Substitutions in a minibinder against 3-hydroxydecanoyl-[ACP] dehydratase

The starting design is a 63-residue minibinder that lays its third strand along a strand of its target, the 3-hydroxydecanoyl-[ACP] dehydratase of Gammaproteobacteria. All structures and outcomes here are computed predictions, and none comes from an experiment.

Target sequence: MRTREAIAALIPHQGLMCLWEEVVDWDDERIVLRSHGHRDPAHPLRHAQRLHAVHLCEYGAQIMAVHGGLLAARDGAAIRPGVLVALRGVQLQLVRIDDLPGALEGTARKLIDTGESWQYEFEIRHAGDLIAQGRAAVMARPDQSVSGSDGSSSQSSSSA

Starting design: QVLIEKTLYVIRPDGVKMAYVIRRLPRRRFTVDARYVPPPEEVEKRMDRFGGVIPVSDVDRDQ

In silico complex, binder last:
Amino acid sequence: MRTREAIAALIPHQGLMCLWEEVVDWDDERIVLRSHGHRDPAHPLRHAQRLHAVHLCEYGAQIMAVHGGLLAARDGAAIRPGVLVALRGVQLQLVRIDDLPGALEGTARKLIDTGESWQYEFEIRHAGDLIAQGRAAVMARPDQSVSGSDGSSSQSSSSA
Amino acid sequence: QVLIEKTLYVIRPDGVKMAYVIRRLPRRRFTVDARYVPPPEEVEKRMDRFGGVIPVSDVDRDQ
């Protein structure tokens, strides 16, 4: 719940590409995350020592991935992150974020859940000020769920 | 009022290929719309030039 390592276990992103550092709160429909990593000079998305605000799109995408991973883990299901297929109407209120003092706070709320596709709206704030907002759409990964899943079918239980 | 519009083809860290449409607005604001693009062969040849990182110079170029 409170470390990058715990969050990284829920999503495919590892090390510093796991952008969120703390799960503040969550339930079936929404999640709140926090991070100070935008200030880290080693941030993998920095270019020329700056972190452009466009990378808040990746922060937003990862909010949904963390929420999906938490829901799957709670339900005893395999953690299977979906594929981001769209960002819609994302609005960014600034140019760079590497110099913002204090934490980023990300929130997302699930709008649609069909079991194979999901839509979220998300916001990212700094010191109470909205710096990014938009919607995102995720679908189940088609190539991983189709090609010879990791499930061994050598078990002789044909009742399944 | 859109001051500049650019389309960038990006490979995200998880390997997913996306088309980002980035619009520069007044007062240092941006909008972004993105979608997964199943690559035709021509688009796929271009996508690796960014390596999953959005080039800052292409987004900030407004002069």

Binder residues Phe30, Val32, Ala34 and Tyr36 form backbone hydrogen bonds with target Leu92, Val90, Leu87 and Val85, respectively. From the binder's first strand, Arg12 makes a salt bridge with target Glu58. The binder's second helix brings Val56, Val59 and Asp60 against target His52.

1. With Asp33→Asn and Asp60→Glu, the candidate ranks about the same as the start, which remains the running best. On the third strand, Asn33 keeps the aspartate's hydrogen bond to the backbone of target Gly89, suggesting that this contact needs no charge. In the second helix, the longer Glu60 loses the hydrogen bond to target His52. The pose shifts and binder Val56 also leaves that histidine, at no evident net cost.

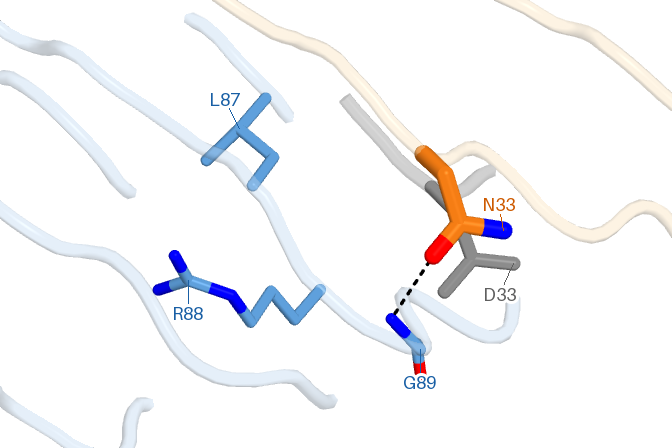
Asp33→Asn beside target Leu87, Arg88 and Gly89, with the old side chain in gray, the new one in orange and target residues in blue. Dashes in these pictures mark polar contacts in a single prediction; some don't hold up in repeat predictions, and the text doesn't count them.

2. Met18→Tyr with Phe30→Gln is predicted to impair binding. In the running best, Met18 on the second strand rests against target Leu84, and Phe30 sits among target His52, Leu92 and Val95. The candidate cannot be placed reliably, so its contacts are unknown. A polar amide is plausibly a poor replacement for a ring in that largely nonpolar site, although the bulkier Tyr18 may contribute.

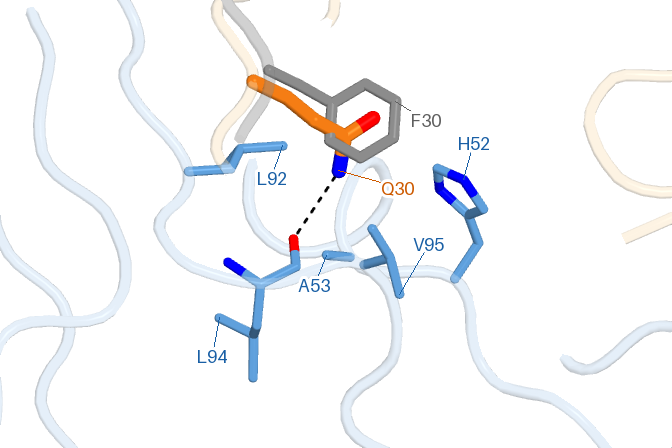
Phe30→Gln with target His52, Leu92, Leu94 and Val95.

3. Tyr20→Phe and Val53→Leu leave predicted affinity essentially unchanged and are not kept. On the second strand, Phe20 packs against target Leu87, which the tyrosine only grazes. In a binder loop, Leu53 gives up the valine's faint contacts with target Leu45 and His55. Elsewhere, binder Asp14 gains a backbone hydrogen bond to target Arg141 while binder Val56 leaves target His52, so small gains and losses may cancel.

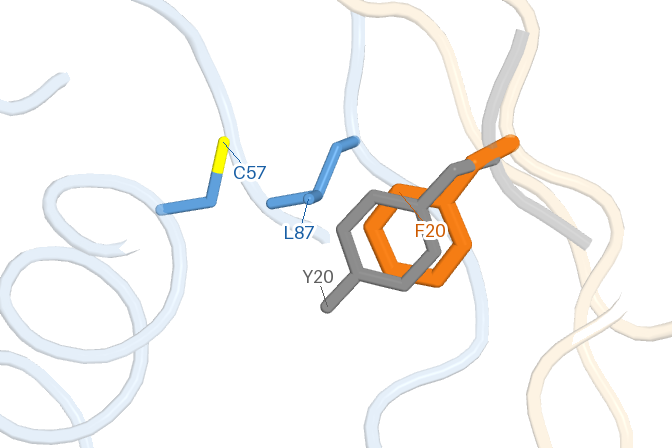
Tyr20→Phe near target Cys57 and Leu87.

4. The calculation disfavors Asp14→Thr with Asp33→Tyr. Before the change, loop residue Asp14 lies just within reach of target Arg141, and Asp33 bonds to the backbone of target Gly89. No dependable pose emerges afterward. Removing a negative charge near the arginine could hurt, as could putting a large ring in place of a short hydrogen-bonding group.

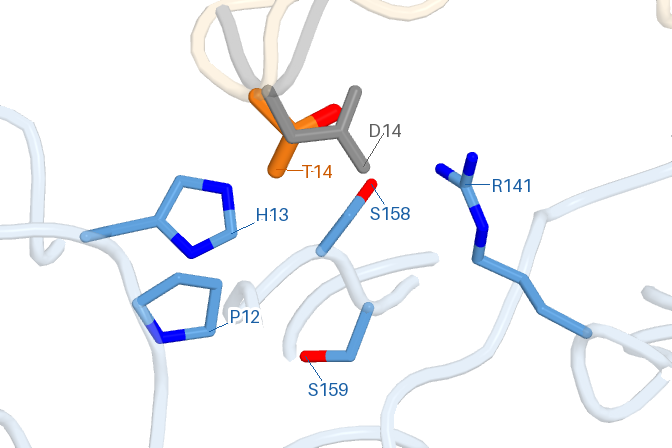
Asp14→Thr with target Pro12, His13 and Arg141.

5. The candidate carrying Arg12→Thr, Ile22→Met and Val53→Thr ranks far worse. Its position on the target is uncertain, but threonine cannot reproduce the salt bridge from Arg12 to target Glu58 and offers less surface to target Leu84. Binder Ile22, on the second strand, only brushes target Val54, and binder Val53 is similarly peripheral. The arginine is therefore the likeliest loss, though its effect is not isolated.

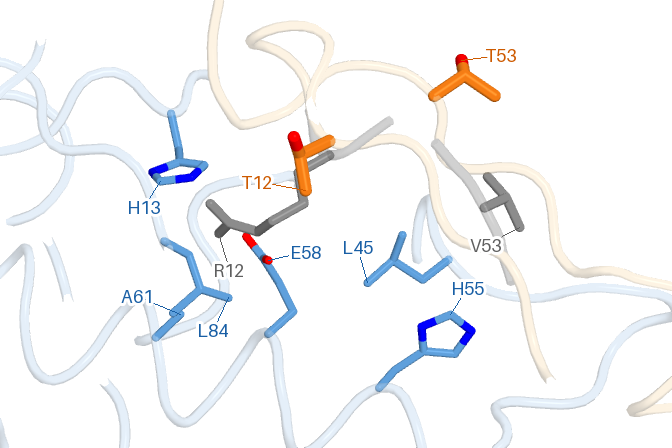
Arg12→Thr and Val53→Thr with target Leu45, His55, Glu58 and Leu84.

6. With Pro40→Ser, Val53→Asn and Val56→Leu, predicted affinity increases, and this candidate becomes the running best. Binder loop position 40 has no lasting target contact in either form. Asn53 trades marginal contacts with target Leu45 and His55 for one with His47. Leu56 packs against target His52, whereas the valine meets both His47 and His52. The larger leucine may fit that surface better, but the contacts do not clearly explain the gain.

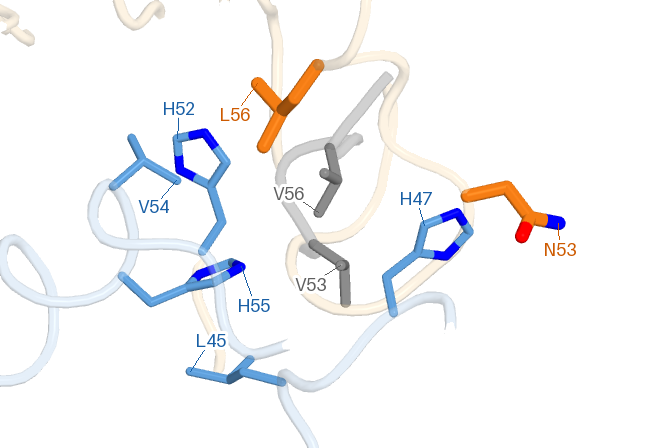
Val56→Leu and Val53→Asn among target Leu45, His47, His52, Val54 and His55.

7. Asp33→Ile together with Phe50→Lys sharply decreases predicted affinity. The model settles on no trustworthy arrangement. An isoleucine side chain cannot hydrogen bond to target Gly89 as the aspartate does, and lysine puts a charge in the binder loop where Phe50 lightly touches the nonpolar target Leu45. Either could account for the drop.

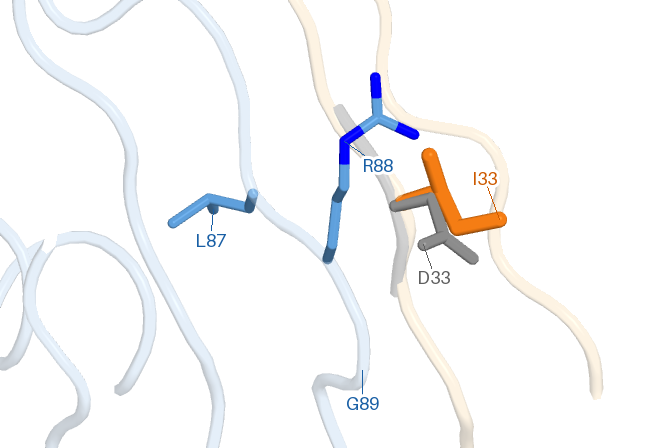
Asp33→Ile beside target Leu87, Arg88 and Gly89.

8. Asp33→Leu with Asn53→Thr ranks worse than the running best. Leu33 loses the bond to target Gly89, while Thr53 settles against target His47. The binder shifts: its Leu8 and Val10 meet target Val54 and His55, its Pro13 leaves target Met17, and its Arg12 abandons target Glu58 and Leu84 for Leu45. The new packing apparently fails to repay the lost contacts, and a short polar residue at position 33 may help hold the pose.

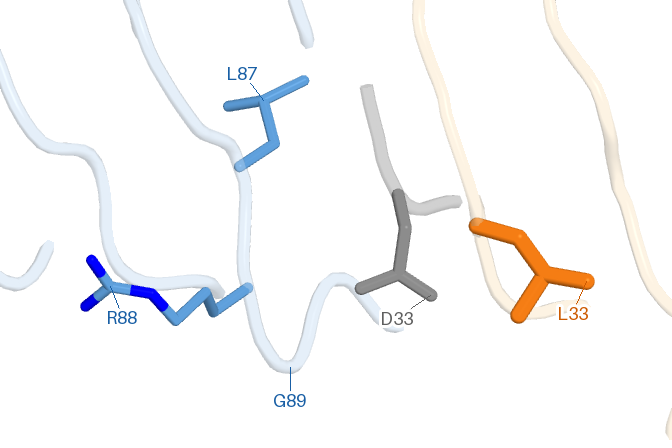
Asp33→Leu with target Leu87, Arg88 and Gly89.

9. Val32→Ser and Asp60→Asn are together strongly disfavored by the calculation. In the running best, Val32 packs against target Cys57 and Val90 in the middle of the paired strand, and Asp60 bonds to target His52. The candidate has no reliable pose. Serine offers less nonpolar surface and a weaker preference for strands than valine, making it a plausible cause, though Asn60 may share the responsibility.

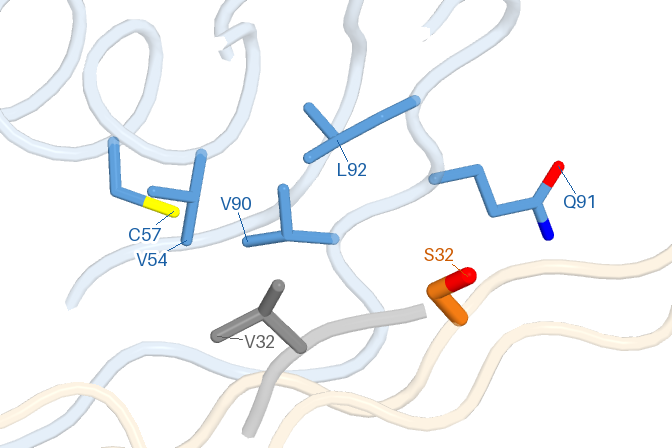
Val32→Ser, overlaid on the earlier design's pose, with target Val54, Cys57, Val90 and Leu92.

10. Arg28→Glu plus Asp33→Val is predicted to impair binding severely. Arg28, in the loop before the third strand, lies against target Val95, and glutamate both shortens that side chain and reverses its charge. Valine removes the polar group that bonds to target Gly89. The new contacts cannot be established, but the result fits a preference for aspartate or asparagine at position 33.

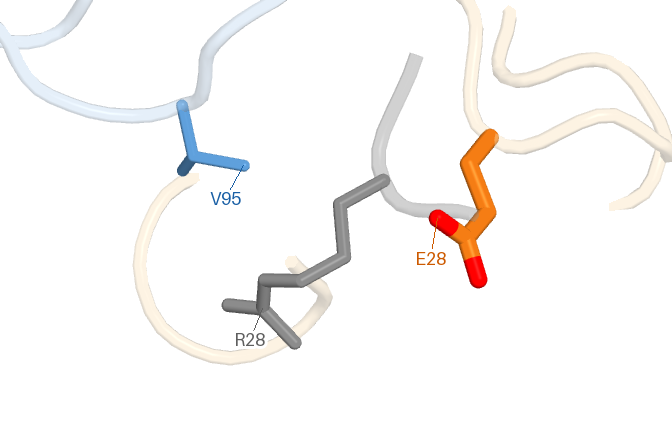
Arg28→Glu next to target Val95.

11. The calculation favors Asp48→His with Val59→Leu, and both pass into the running best. Neither loop position 48 nor helix position 59 holds a steady target contact just before or after the change. Elsewhere, binder Asp14 gains a salt bridge with target Arg141 and binder Phe50 meets target Glu58, while binder Pro13 leaves target Met17 and Glu58 and binder Tyr36 stops packing against target Val85. The benefit seems indirect, perhaps arising from how the binder's own structure settles.

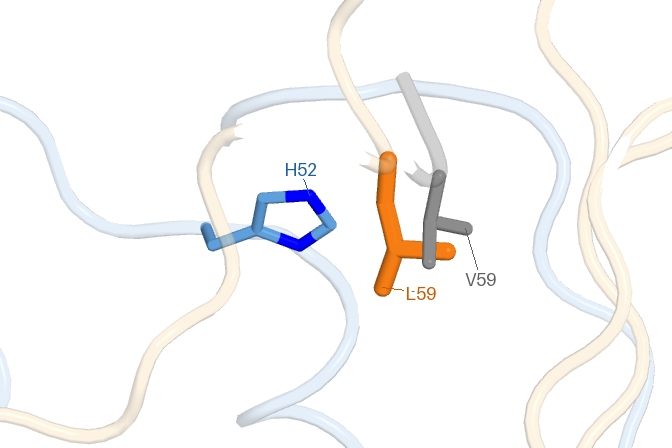
Val59→Leu shown with target His52.

12. With Arg12→Leu and Arg29→Glu, predicted affinity decreases. Leu12 only skims target Glu58 and Leu84, so the arginine's salt bridge and packing are both lost. On the third strand, Glu29 still lies against target Gln93. Binder Phe30, Leu56 and Asp60 gain contacts with target Leu94, Val54 and Val95, respectively, and binder Phe50 leaves target Met17. The missing salt bridge is the most apparent explanation, in line with candidate 5, though the charge reversal at position 29 may also matter.

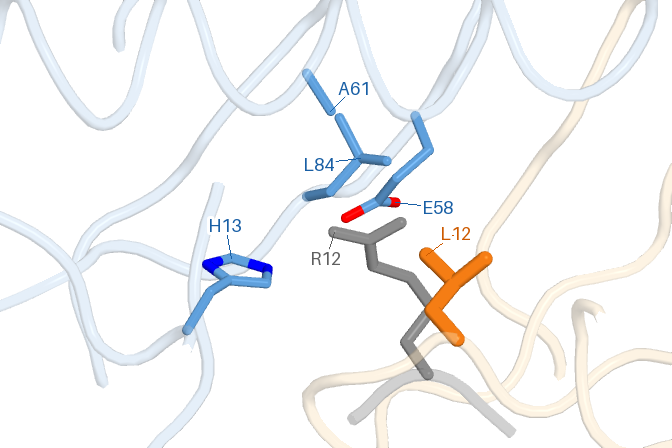
Arg12→Leu with target His13, Glu58, Ala61 and Leu84.

13. Arg28→Met with Ile54→Leu is predicted to improve binding, and the candidate becomes the running best. Met28 keeps the contact with target Val95, offering that nonpolar residue a flexible, uncharged partner. In a binder loop, Leu54 just reaches target His55, where the isoleucine has no stable contact. Binder Tyr20, Leu56 and Asp60 gain packing against target Leu87, Val54 and Val95, respectively, while binder Phe50 loses target Met17. Better packing overall may explain the gain, which cannot be assigned to either substitution alone.

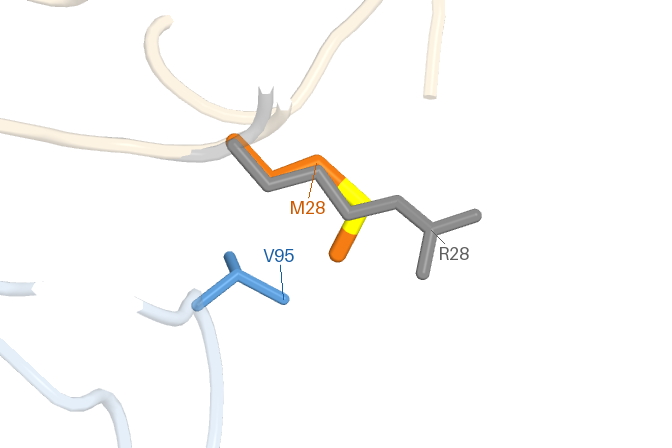
Arg28→Met next to target Val95.

14. Val16→Phe, Phe30→Leu and Asp60→Thr together rank about level with the running best, which stays in place. On the second strand, Phe16 extends the valine's contact with target Val83 to Leu84 and Val85. Leu30 keeps its backbone bond and its packing against target Leu92 and Val95, but loses His52 and Leu94. Thr60 rests against target His52 and Val95, without the aspartate's hydrogen bond to His52 or the salt bridge it now makes with target Arg50. Binder Leu56 gains a backbone hydrogen bond to target His52. Leucine may be adequate at position 30, or gains elsewhere may mask its cost.

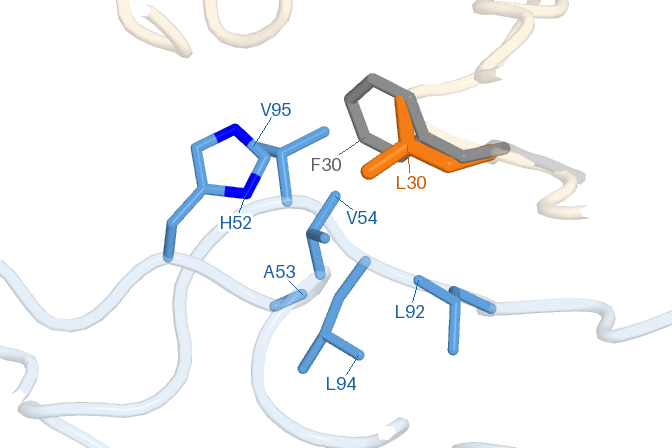
Phe30→Leu among target His52, Leu92, Leu94 and Val95.

15. Tyr20→Glu combined with Arg29→Gly ranks far worse. The original residues pack against target Leu87 and Gln93, respectively, and the candidate's placement is unresolved. Glutamate would bring a charge to a nonpolar contact, while glycine removes a side chain and may loosen the start of the pairing strand.

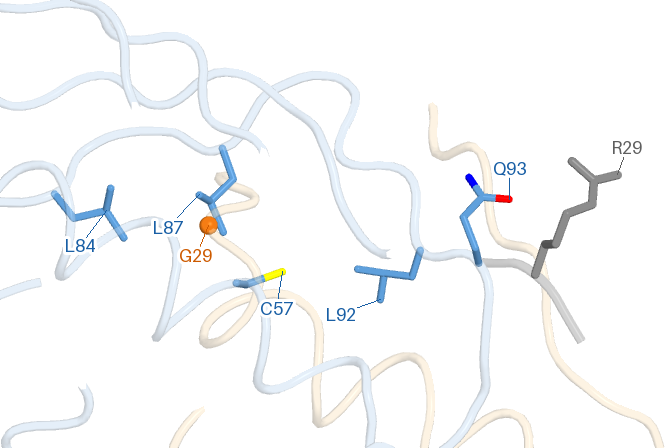
Arg29→Gly, overlaid on the earlier design's pose, with target Leu87, Leu92 and Gln93.

16. With Phe30→Lys and Val32→His, predicted affinity decreases steeply. The two original side chains lie on one face of the third strand, Phe30 against target His52, Leu92, Leu94 and Val95, and Val32 against target Cys57 and Val90. No convincing complex is modelled for the candidate. Burying charged or polar groups on this mostly hydrophobic surface probably costs more than it returns.

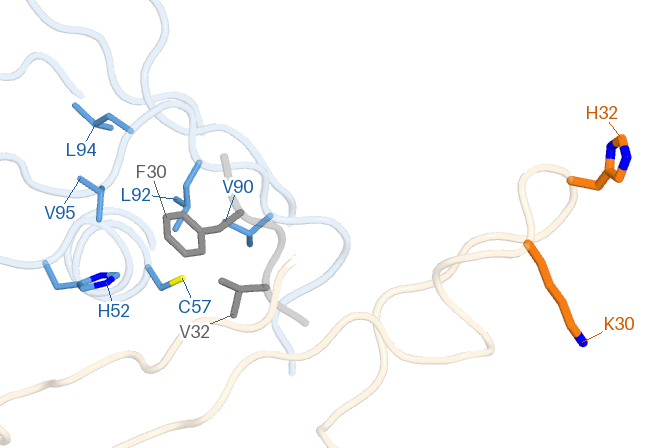
Val32→His and Phe30→Lys, overlaid on the earlier design's pose, with target His52, Cys57, Val90, Leu92 and Val95.

17. The calculation heavily disfavors Phe30→Asn with Leu56→Thr. Asn30 retains the backbone bond and packing with target Leu92 but loses His52, Leu94 and Val95. Thr56 keeps target His52 and loses target Val54, as does binder Ile22 in the latter case, while binder Pro13 regains target Met17. Since the backbone bond survives, the drop probably reflects lost nonpolar packing at one or both positions.

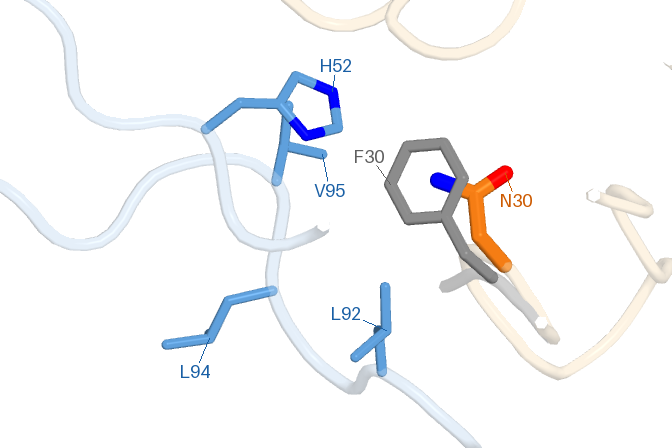
Phe30→Asn with target His52, Leu92, Leu94 and Val95.

The best design overall is candidate 13, which ranks far better than the start and has a confidently predicted interface. It carries Arg28→Met, Pro40→Ser, Asp48→His, Val53→Asn, Ile54→Leu, Val56→Leu and Val59→Leu.

Final design: QVLIEKTLYVIRPDGVKMAYVIRRLPRMRFTVDARYVPPSEEVEKRMHRFGGNLPLSDLDRDQ

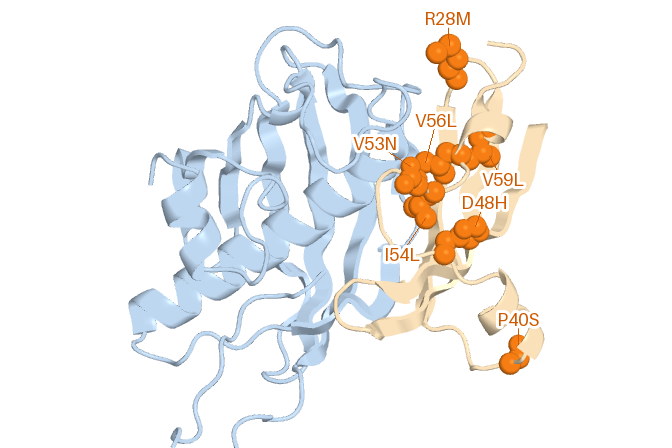
The whole final complex, with the target in pale blue, the binder in pale orange and the side chains that differ from the start as orange spheres.

The predictions favor a binder whose third strand pairs with target Leu87, Val90 and Leu92 and covers the neighboring surface with nonpolar side chains. That means phenylalanine, or possibly leucine, at binder position 30 and valine at 32. Position 33 suits aspartate or asparagine, either of which can bond to the backbone of target Gly89. Around this core, the favored design sets Tyr20 against target Leu87, Met28 against target Val95, and Leu56 against target His52 and Val54. Binder Arg12 and Asp14 complement the charges of target Glu58 and Arg141, and binder Asn53 bonds to target His47. Binder Asp60 engages target Arg50 and His52 but appears more replaceable.

Because every candidate combines substitutions, these preferences for single positions are inferences. The predictions argue against polar or charged residues at binder positions 30 and 32, hydrophobic or aromatic residues at 33, and removal of Arg12. On thinner evidence, they also discourage a charge at 20, glycine at 29 and a small polar residue at 56.